# Shaping a nanobody against a glucose PTS IIA component

The target is the IIA component of a glucose-subfamily phosphotransferase system (PTS) from Bacillota, or one domain of it: MIKIFKSLKNNQKNTNNVYAVVNGVSFNLEYVDDNVFSKKVMGEGVAIVPTSSEVCAPCAGVLTTLFPTGHAFGITRDDGVEILVHIGLDTVNLKGKGFTILKKKNQKVGAGEKIIKLDLNYLRNENIDYTIMIVFLDTKGKTLKLEKYGKVTAGKSIITVM

The starting binder is a nanobody: DVQLVESGGGLVQAGGSLRLSCAASGFTDRDLAMYWGRQAPGKGREWVSGINIDGDRTAYASSVKGRFTISRDNAKNTLYLQMNNLKPEDTALYYCARISFVESIGLPTYWGQGTQVTVSS

The two are predicted to dock like this:
Amino acid sequence: MIKIFKSLKNNQKNTNNVYAVVNGVSFNLEYVDDNVFSKKVMGEGVAIVPTSSEVCAPCAGVLTTLFPTGHAFGITRDDGVEILVHIGLDTVNLKGKGFTILKKKNQKVGAGEKIIKLDLNYLRNENIDYTIMIVFLDTKGKTLKLEKYGKVTAGKSIITVM
Amino acid sequence: DVQLVESGGGLVQAGGSLRLSCAASGFTDRDLAMYWGRQAPGKGREWVSGINIDGDRTAYASSVKGRFTISRDNAKNTLYLQMNNLKPEDTALYYCARISFVESIGLPTYWGQGTQVTVSS
């Protein structure tokens, strides 16, 4: 009984909350050094400078986008909300170097499940801006409430409430 | 092969207007965003304006806001930049760019060759 009640509560939280995808420091997307992200052309979002190497799912859903390069992935929630997680700036040009894919496209995942592993030493040595952008491509008309910026923990810190 | 081709540049008097076009061809995937950039002689590249696939999210650099209008016609696969009240400092090579969803590659950015805009005093 207690496990069933906790499971129902967790499902409610996963549906409404979007979590940090990595340990790090979150900040306003407007300060990302790329105008397509910072001007929010693709949507509202949050940026995180990672301090850990495992990038996790920000919410429960289906991995409807998972590029073989591993520099970005997309999750579609059961309510249709679409979230893009983009790792770094211009990182498509790395052609997969520095990224290890841990899941399969169209796999169902929960918040905090590990999706991509980063080689932070490689990215640092290549002088790559590895800031992670979490962008809401389609909110399905839901209102986003951005949470307080600062230190975040993967899969635990709430970055937005819908 | 994918291609972005800009047109509509030219010589224009200060205070005048030009409309740039960027024809996209060969793309089989949808884009996330398209944008205009420019590069003036002796200066770095400057982001000018961007638009999402649906056309309902637009953004402008502060130097052009209120004077330039970005738009797109998805049926024609064409991106536009209406440039009004042109100033000599708008003189630059204008290029379009597209951030595409390409399943086999990821999110590459494709670039056009550019079209020259020269604004005389």

The target site has a hydrophobic patch formed by Val36, Val41, Met42, Phe67 and Leu84, along with charged residues including Lys39, Lys40 and Lys105. The binder meets it with all three CDR loops and framework Trp47. Numbering runs sequentially along each chain and follows no antibody scheme.

All structures and outcomes here are computed predictions, with no experimental confirmation. Each candidate is built from, and compared with, the best design so far, called the parent.

## CDR2 and the loop around target Val41

What does R57K do in CDR2?

It is predicted to weaken binding. Binder Arg57 hydrogen-bonds to the backbone of target Lys40 and rests against Val41 and Gly43, whereas lysine only grazes this loop. Positive charge alone seems insufficient, so arginine's reach and flat guanidinium group probably matter.

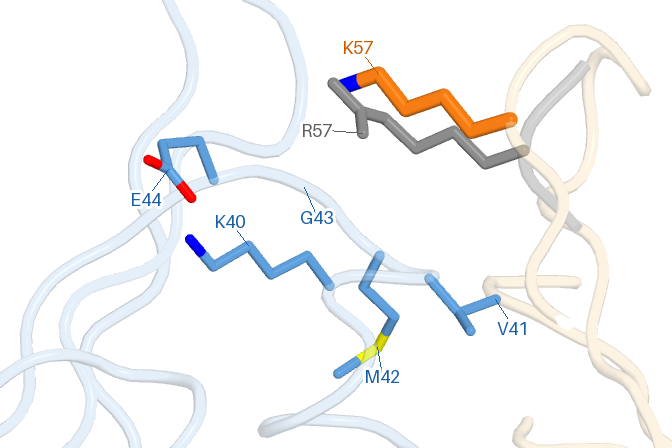
R57K beside target Lys40 to Glu44, with the old side chain gray, the new one orange and target residues blue. Here and below, any dashes link polar atoms that lie close in one sampled model; the text counts only contacts that most of the models share.

How does a side chain at position 50 fare, with G50V?

The modelled interaction gets much weaker. Binder Gly50 lies just within reach of target Val41, and with valine there the binder cannot be placed reliably. Crowding is a plausible cause.

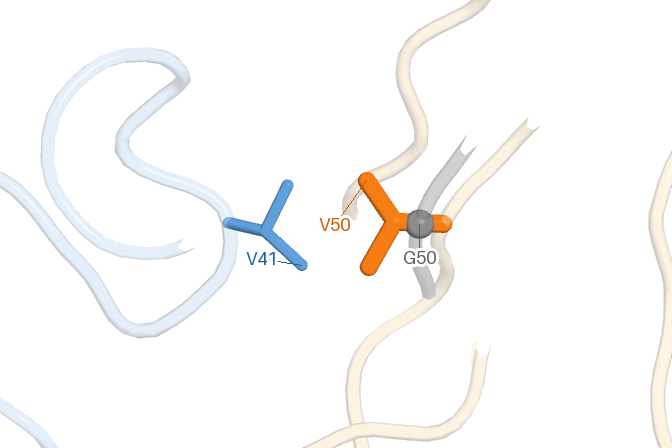
G50V next to target Val41.

What happens when N52V, R57E and E103W come together?

They are predicted to destabilize the complex severely, leaving no dependable pose. In the parent, binder Asn52 touches target Val41, Arg57 holds the same loop, and Glu103 forms a salt bridge with target Lys105. All three changes alter the chemistry of an existing contact, so none can be blamed alone.

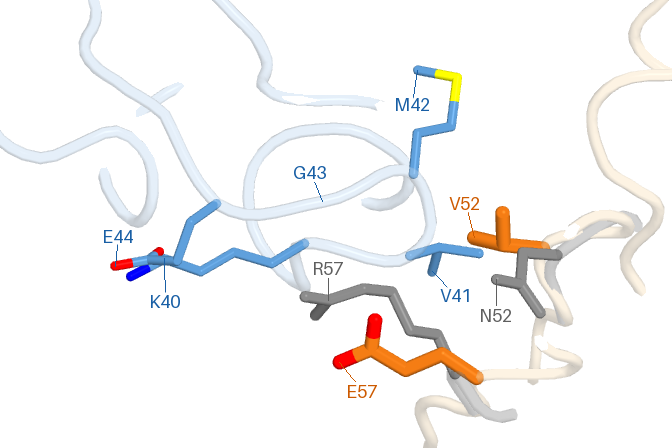
R57E and N52V near target Lys40 to Glu44, with the candidate laid onto the parent's pose.

## CDR3 and the edges of the interface

What comes of F101M in CDR3?

It is predicted to strengthen binding, and this candidate becomes the parent. Methionine lies against target Thr65 and Phe67 just as phenylalanine does, while binder Trp47 gains contact with target Val41. A flexible hydrophobic chain may settle onto this surface more easily than a rigid ring.

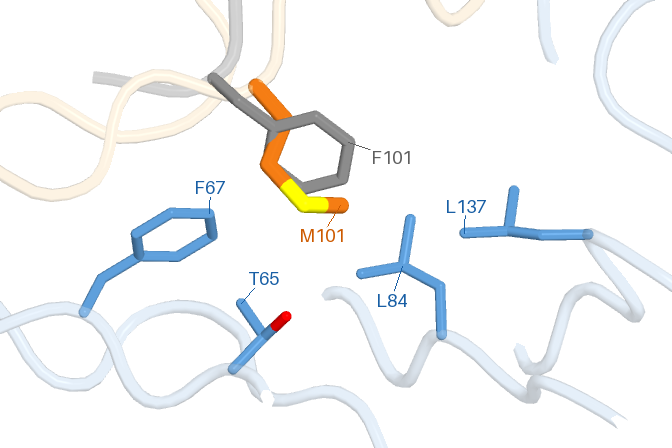
F101M among target Thr65, Phe67, Leu84 and Leu137.

How do I53P and E103D compare with that parent?

The pair is superior by the score, and both changes carry forward. Binder Asp103 keeps the salt bridge to target Lys105, position 53 makes no consistent target contact either way, and binder Leu107 loses contact with target His86. These contacts do not explain the gain.

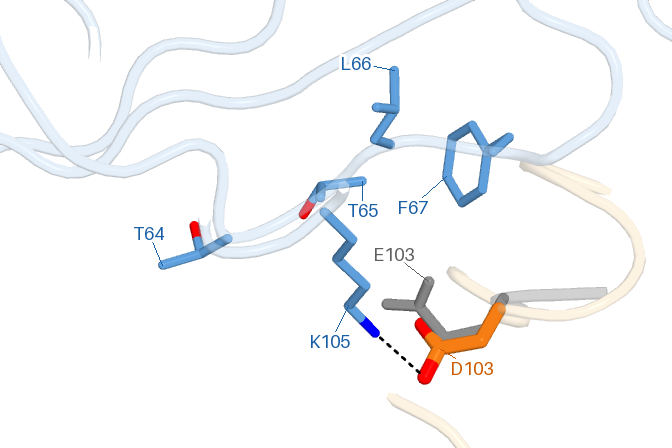
E103D with target Lys105 and Thr64 to Phe67.

What does reversing a CDR2 charge with D54K do?

It is predicted to be neutral, so the parent stays. Neither side chain engages the target steadily, which may be why the charge matters little. Binder Leu107 loses contact with target Leu84 at no evident cost.

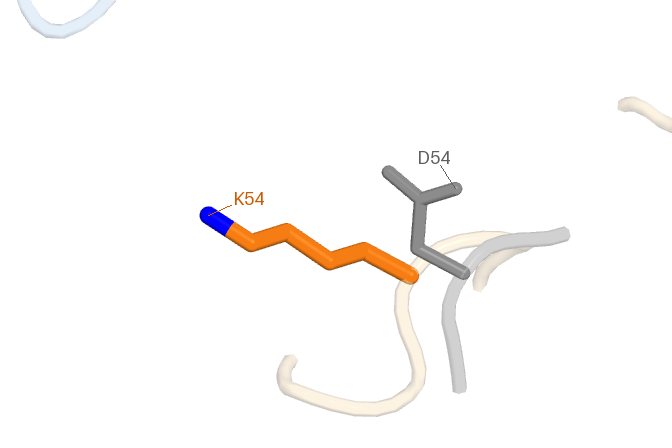
D54K, with no target residue close enough to be drawn.

Where do T58I, D103E and S104T lead?

Predicted binding is about unchanged, and the candidate is set aside. Either acid at binder position 103 pairs with target Lys105, position 58 has no steady partner, and both serine and threonine at 104 only brush target Pro68. Binder Tyr35 and Ala59 lose their respective contacts with target Val36 and Lys39.

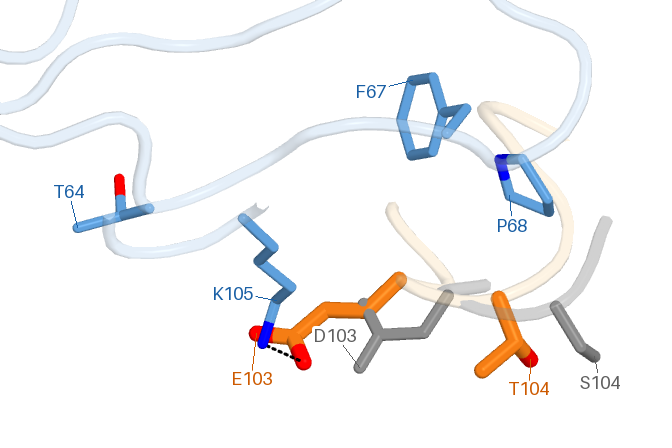
D103E and S104T near target Phe67, Pro68 and Lys105.

And if D103E comes with I99V and P108I?

This combination is predicted to stabilize the complex and becomes the parent. Binder Val99 still meets target Val36, Glu103 keeps the salt bridge, and position 108 has no regular target contact before or after.

Elsewhere, binder Ala33 gains target Val41 and binder Leu107 gains target Met42, while binder Tyr35, Ala59 and Met101 draw away from target Val36, Lys39 and Thr65, respectively. Closer hydrophobic packing around Val41 and Met42 may account for the gain, though no single change can take the credit.

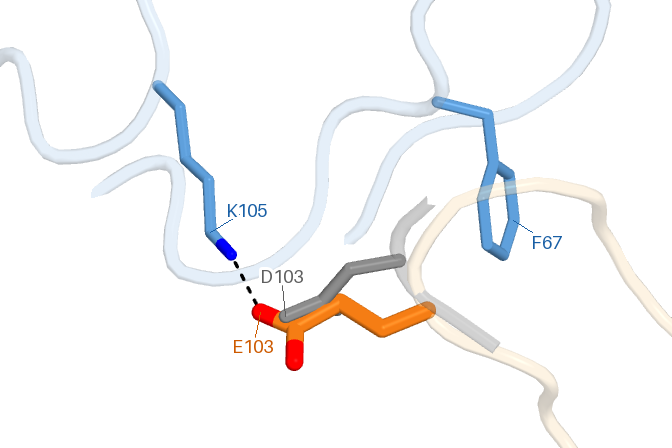
D103E beside target Phe67 and Lys105.

What is the effect of S100T and S104T?

The modelled interaction stays about the same, and the parent is kept. Binder position 100 has no steady target contact with either residue, and position 104 still only skims target Pro68. The added methyl groups appear to find little to press against.

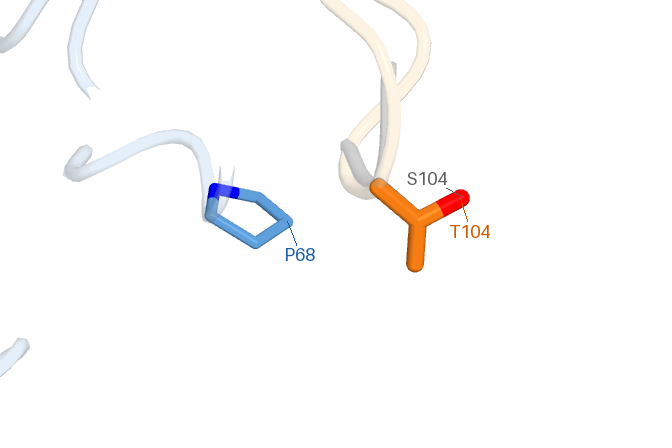
S104T near target Pro68.

## The hydrophobic patch from target Val36 to Phe67

How does a candidate with A59E, M101Y and I105T fare?

It is far inferior by the score. Yet binder Glu59 meets target Val41 more closely than alanine does, and Tyr101 keeps target Phe67 while adding a hydrogen bond to Thr65. Binder position 105 remains loosely engaged. The contacts do not explain the loss, although placing a carboxylate against hydrophobic Val41 could be costly.

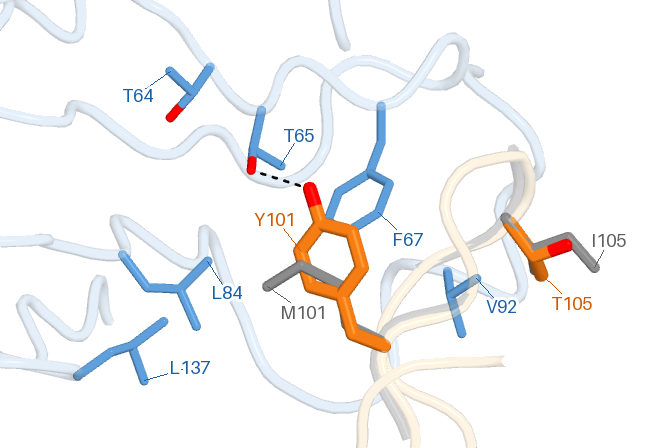
M101Y and I105T with target Thr65, Phe67, Leu84 and Val92.

What follows from L32Y, G50L and I105E?

Together they are predicted to weaken binding greatly, and no reliable pose emerges. In the parent, binder Leu32 sits against target Met42 and Leu137, while Gly50 and Ile105 touch the target only lightly. Leucine at 50 may crowd the interface, as suspected for G50V, but the other two changes could also contribute.

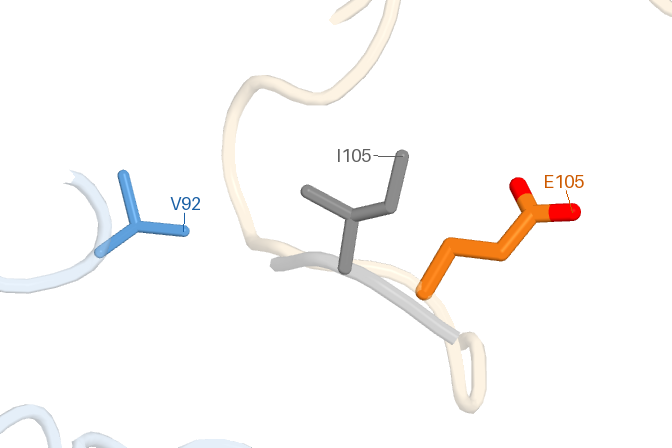
I105E near target Val92.

What do V99G and V102P do in CDR3?

They are predicted to be strongly deleterious, and the binder shifts on the target. Gly99 gives up target Val36, while position 102 moves from the fringe of target Phe67 onto Val36 and Met42. Binder Arg30 loses its salt bridge with target Glu82, Leu32 loses both hydrophobic partners, and Arg57 ends up near the like charge of target Lys40. Glycine and proline both alter backbone freedom, so a reshaped loop may be responsible.

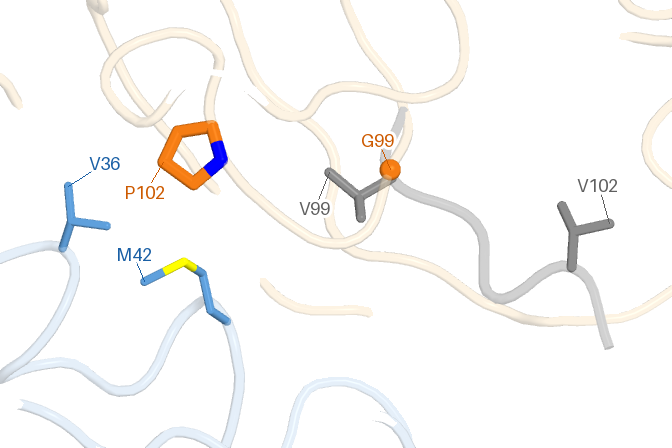
V99G and V102P at target Val36 and Met42, with the parent laid onto the new pose.

## CDR1 and CDR3 around target Met42 and Leu137

What about L32F, E103T and L107I?

The modelled interaction becomes far weaker. Binder Phe32 keeps target Met42 and Leu137, but uncharged Thr103 cannot form the salt bridge to target Lys105. Binder Ile107 retains target Phe67 and Leu84 while losing Phe37 and Met42. The lost charge pair and reduced packing are both plausible causes, and contacts regained elsewhere do not compensate.

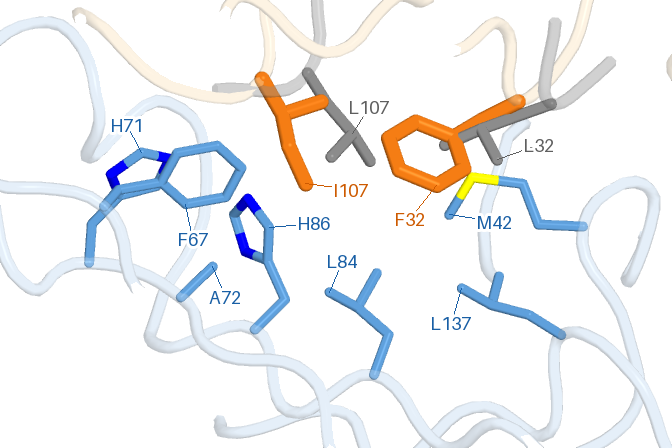
L107I and L32F among target Met42, Phe67, Leu84 and Leu137.

What does L32I do by itself?

It is predicted to destabilize the complex. Isoleucine keeps target Met42 but loses Leu137. Binder Ala33 also parts from target Val41, and binder Leu107 from target Phe67 and Leu84. Since leucine and isoleucine are the same size, the position of the branch seems to matter for seating the binder.

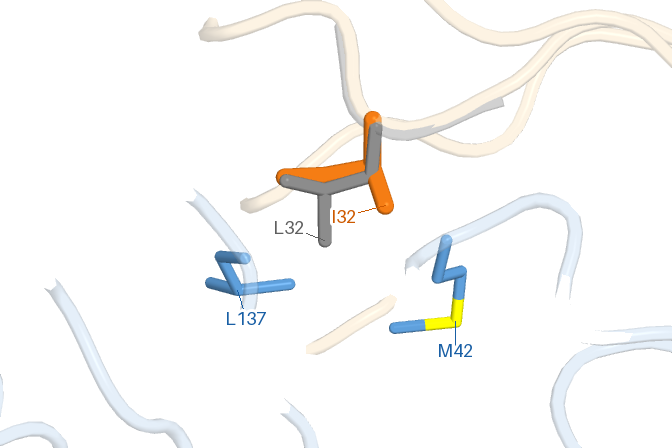
L32I beside target Met42 and Leu137.

How do M101I and V102P turn out?

The pair is predicted to weaken binding sharply. Binder position 101 still rests on target Phe67 and position 102 still grazes it, but binder Leu107 loses target Phe67 and Leu84. A branched residue followed by proline may constrain CDR3 unfavorably, though neither change is tested alone.

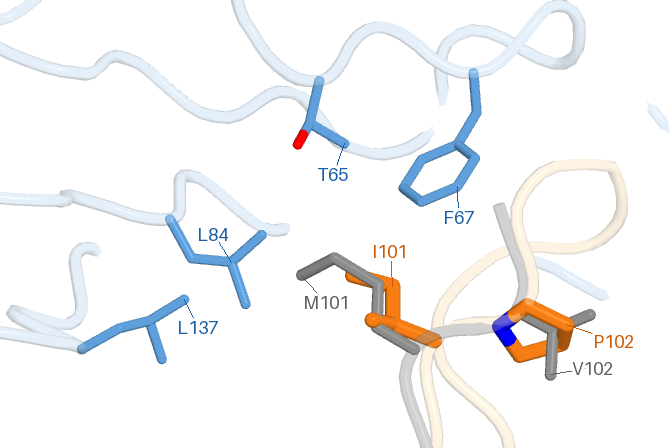
M101I and V102P near target Thr65, Phe67, Leu84 and Leu137.

What happens when L32I is paired with A33Y?

This candidate is inferior by the score. Where binder Ala33 meets only target Val41, tyrosine also covers Val36 and Met42 and hydrogen-bonds to the backbones of Asn35 and Val36. The hydrogen bond from binder Arg57 moves from target Lys40 to Val41. As with L32I alone, the binder's position 32 loses target Leu137 and its Leu107 loses target Phe67 and Leu84. Tyrosine's extra contacts apparently do not repay that cost.

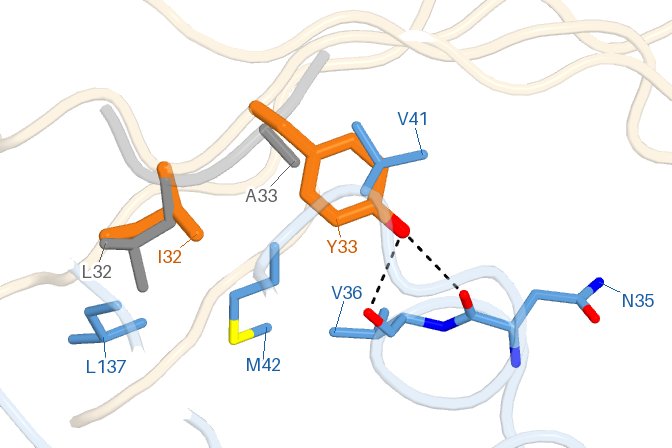
A33Y and L32I with target Asn35, Val36, Val41, Met42 and Leu137.

## The interface as a whole

The best design comes from the candidate with I99V, D103E and P108I. It differs from the start by I53P, I99V, F101M and P108I, with position 103 back at glutamate. It is predicted to bind far more strongly than the start, and its interface is modelled with confidence.

Its sequence is: DVQLVESGGGLVQAGGSLRLSCAASGFTDRDLAMYWGRQAPGKGREWVSGINPDGDRTAYASSVKGRFTISRDNAKNTLYLQMNNLKPEDTALYYCARVSMVESIGLITYWGQGTQVTVSS

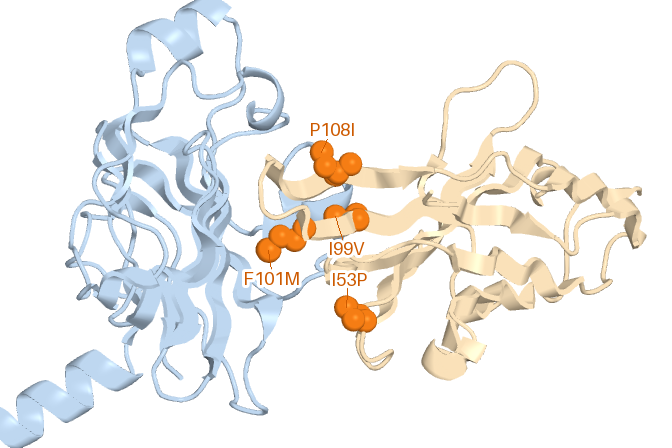
The final complex, with the target pale blue, the binder pale orange and side chains that differ from the start as orange spheres.

The predictions favor aliphatic side chains of modest size on the target's hydrophobic patch: binder Leu32 on Met42 and Leu137, Ala33 on Val41, Val99 on Val36, and Leu107 across Phe37, Met42, Phe67 and Leu84. Against target Phe67, they prefer flexible methionine to phenylalanine at binder position 101.

Around that patch, they favor binder Arg57 bonding to the backbone of target Lys40, and either acid at binder position 103 facing target Lys105. The best design also pairs its Arg30 with target Glu82 and lays its Trp47 against target Asn35 and Lys39.

The predictions argue against enlarging binder Gly50, replacing Arg57 with lysine, or putting isoleucine at 32. Proline at 102, glycine at 99 and loss of the acid at 103 also look unfavorable, though these appear only alongside other changes. Overall, they reward preserving the existing packing more reliably than adding contacts with larger side chains.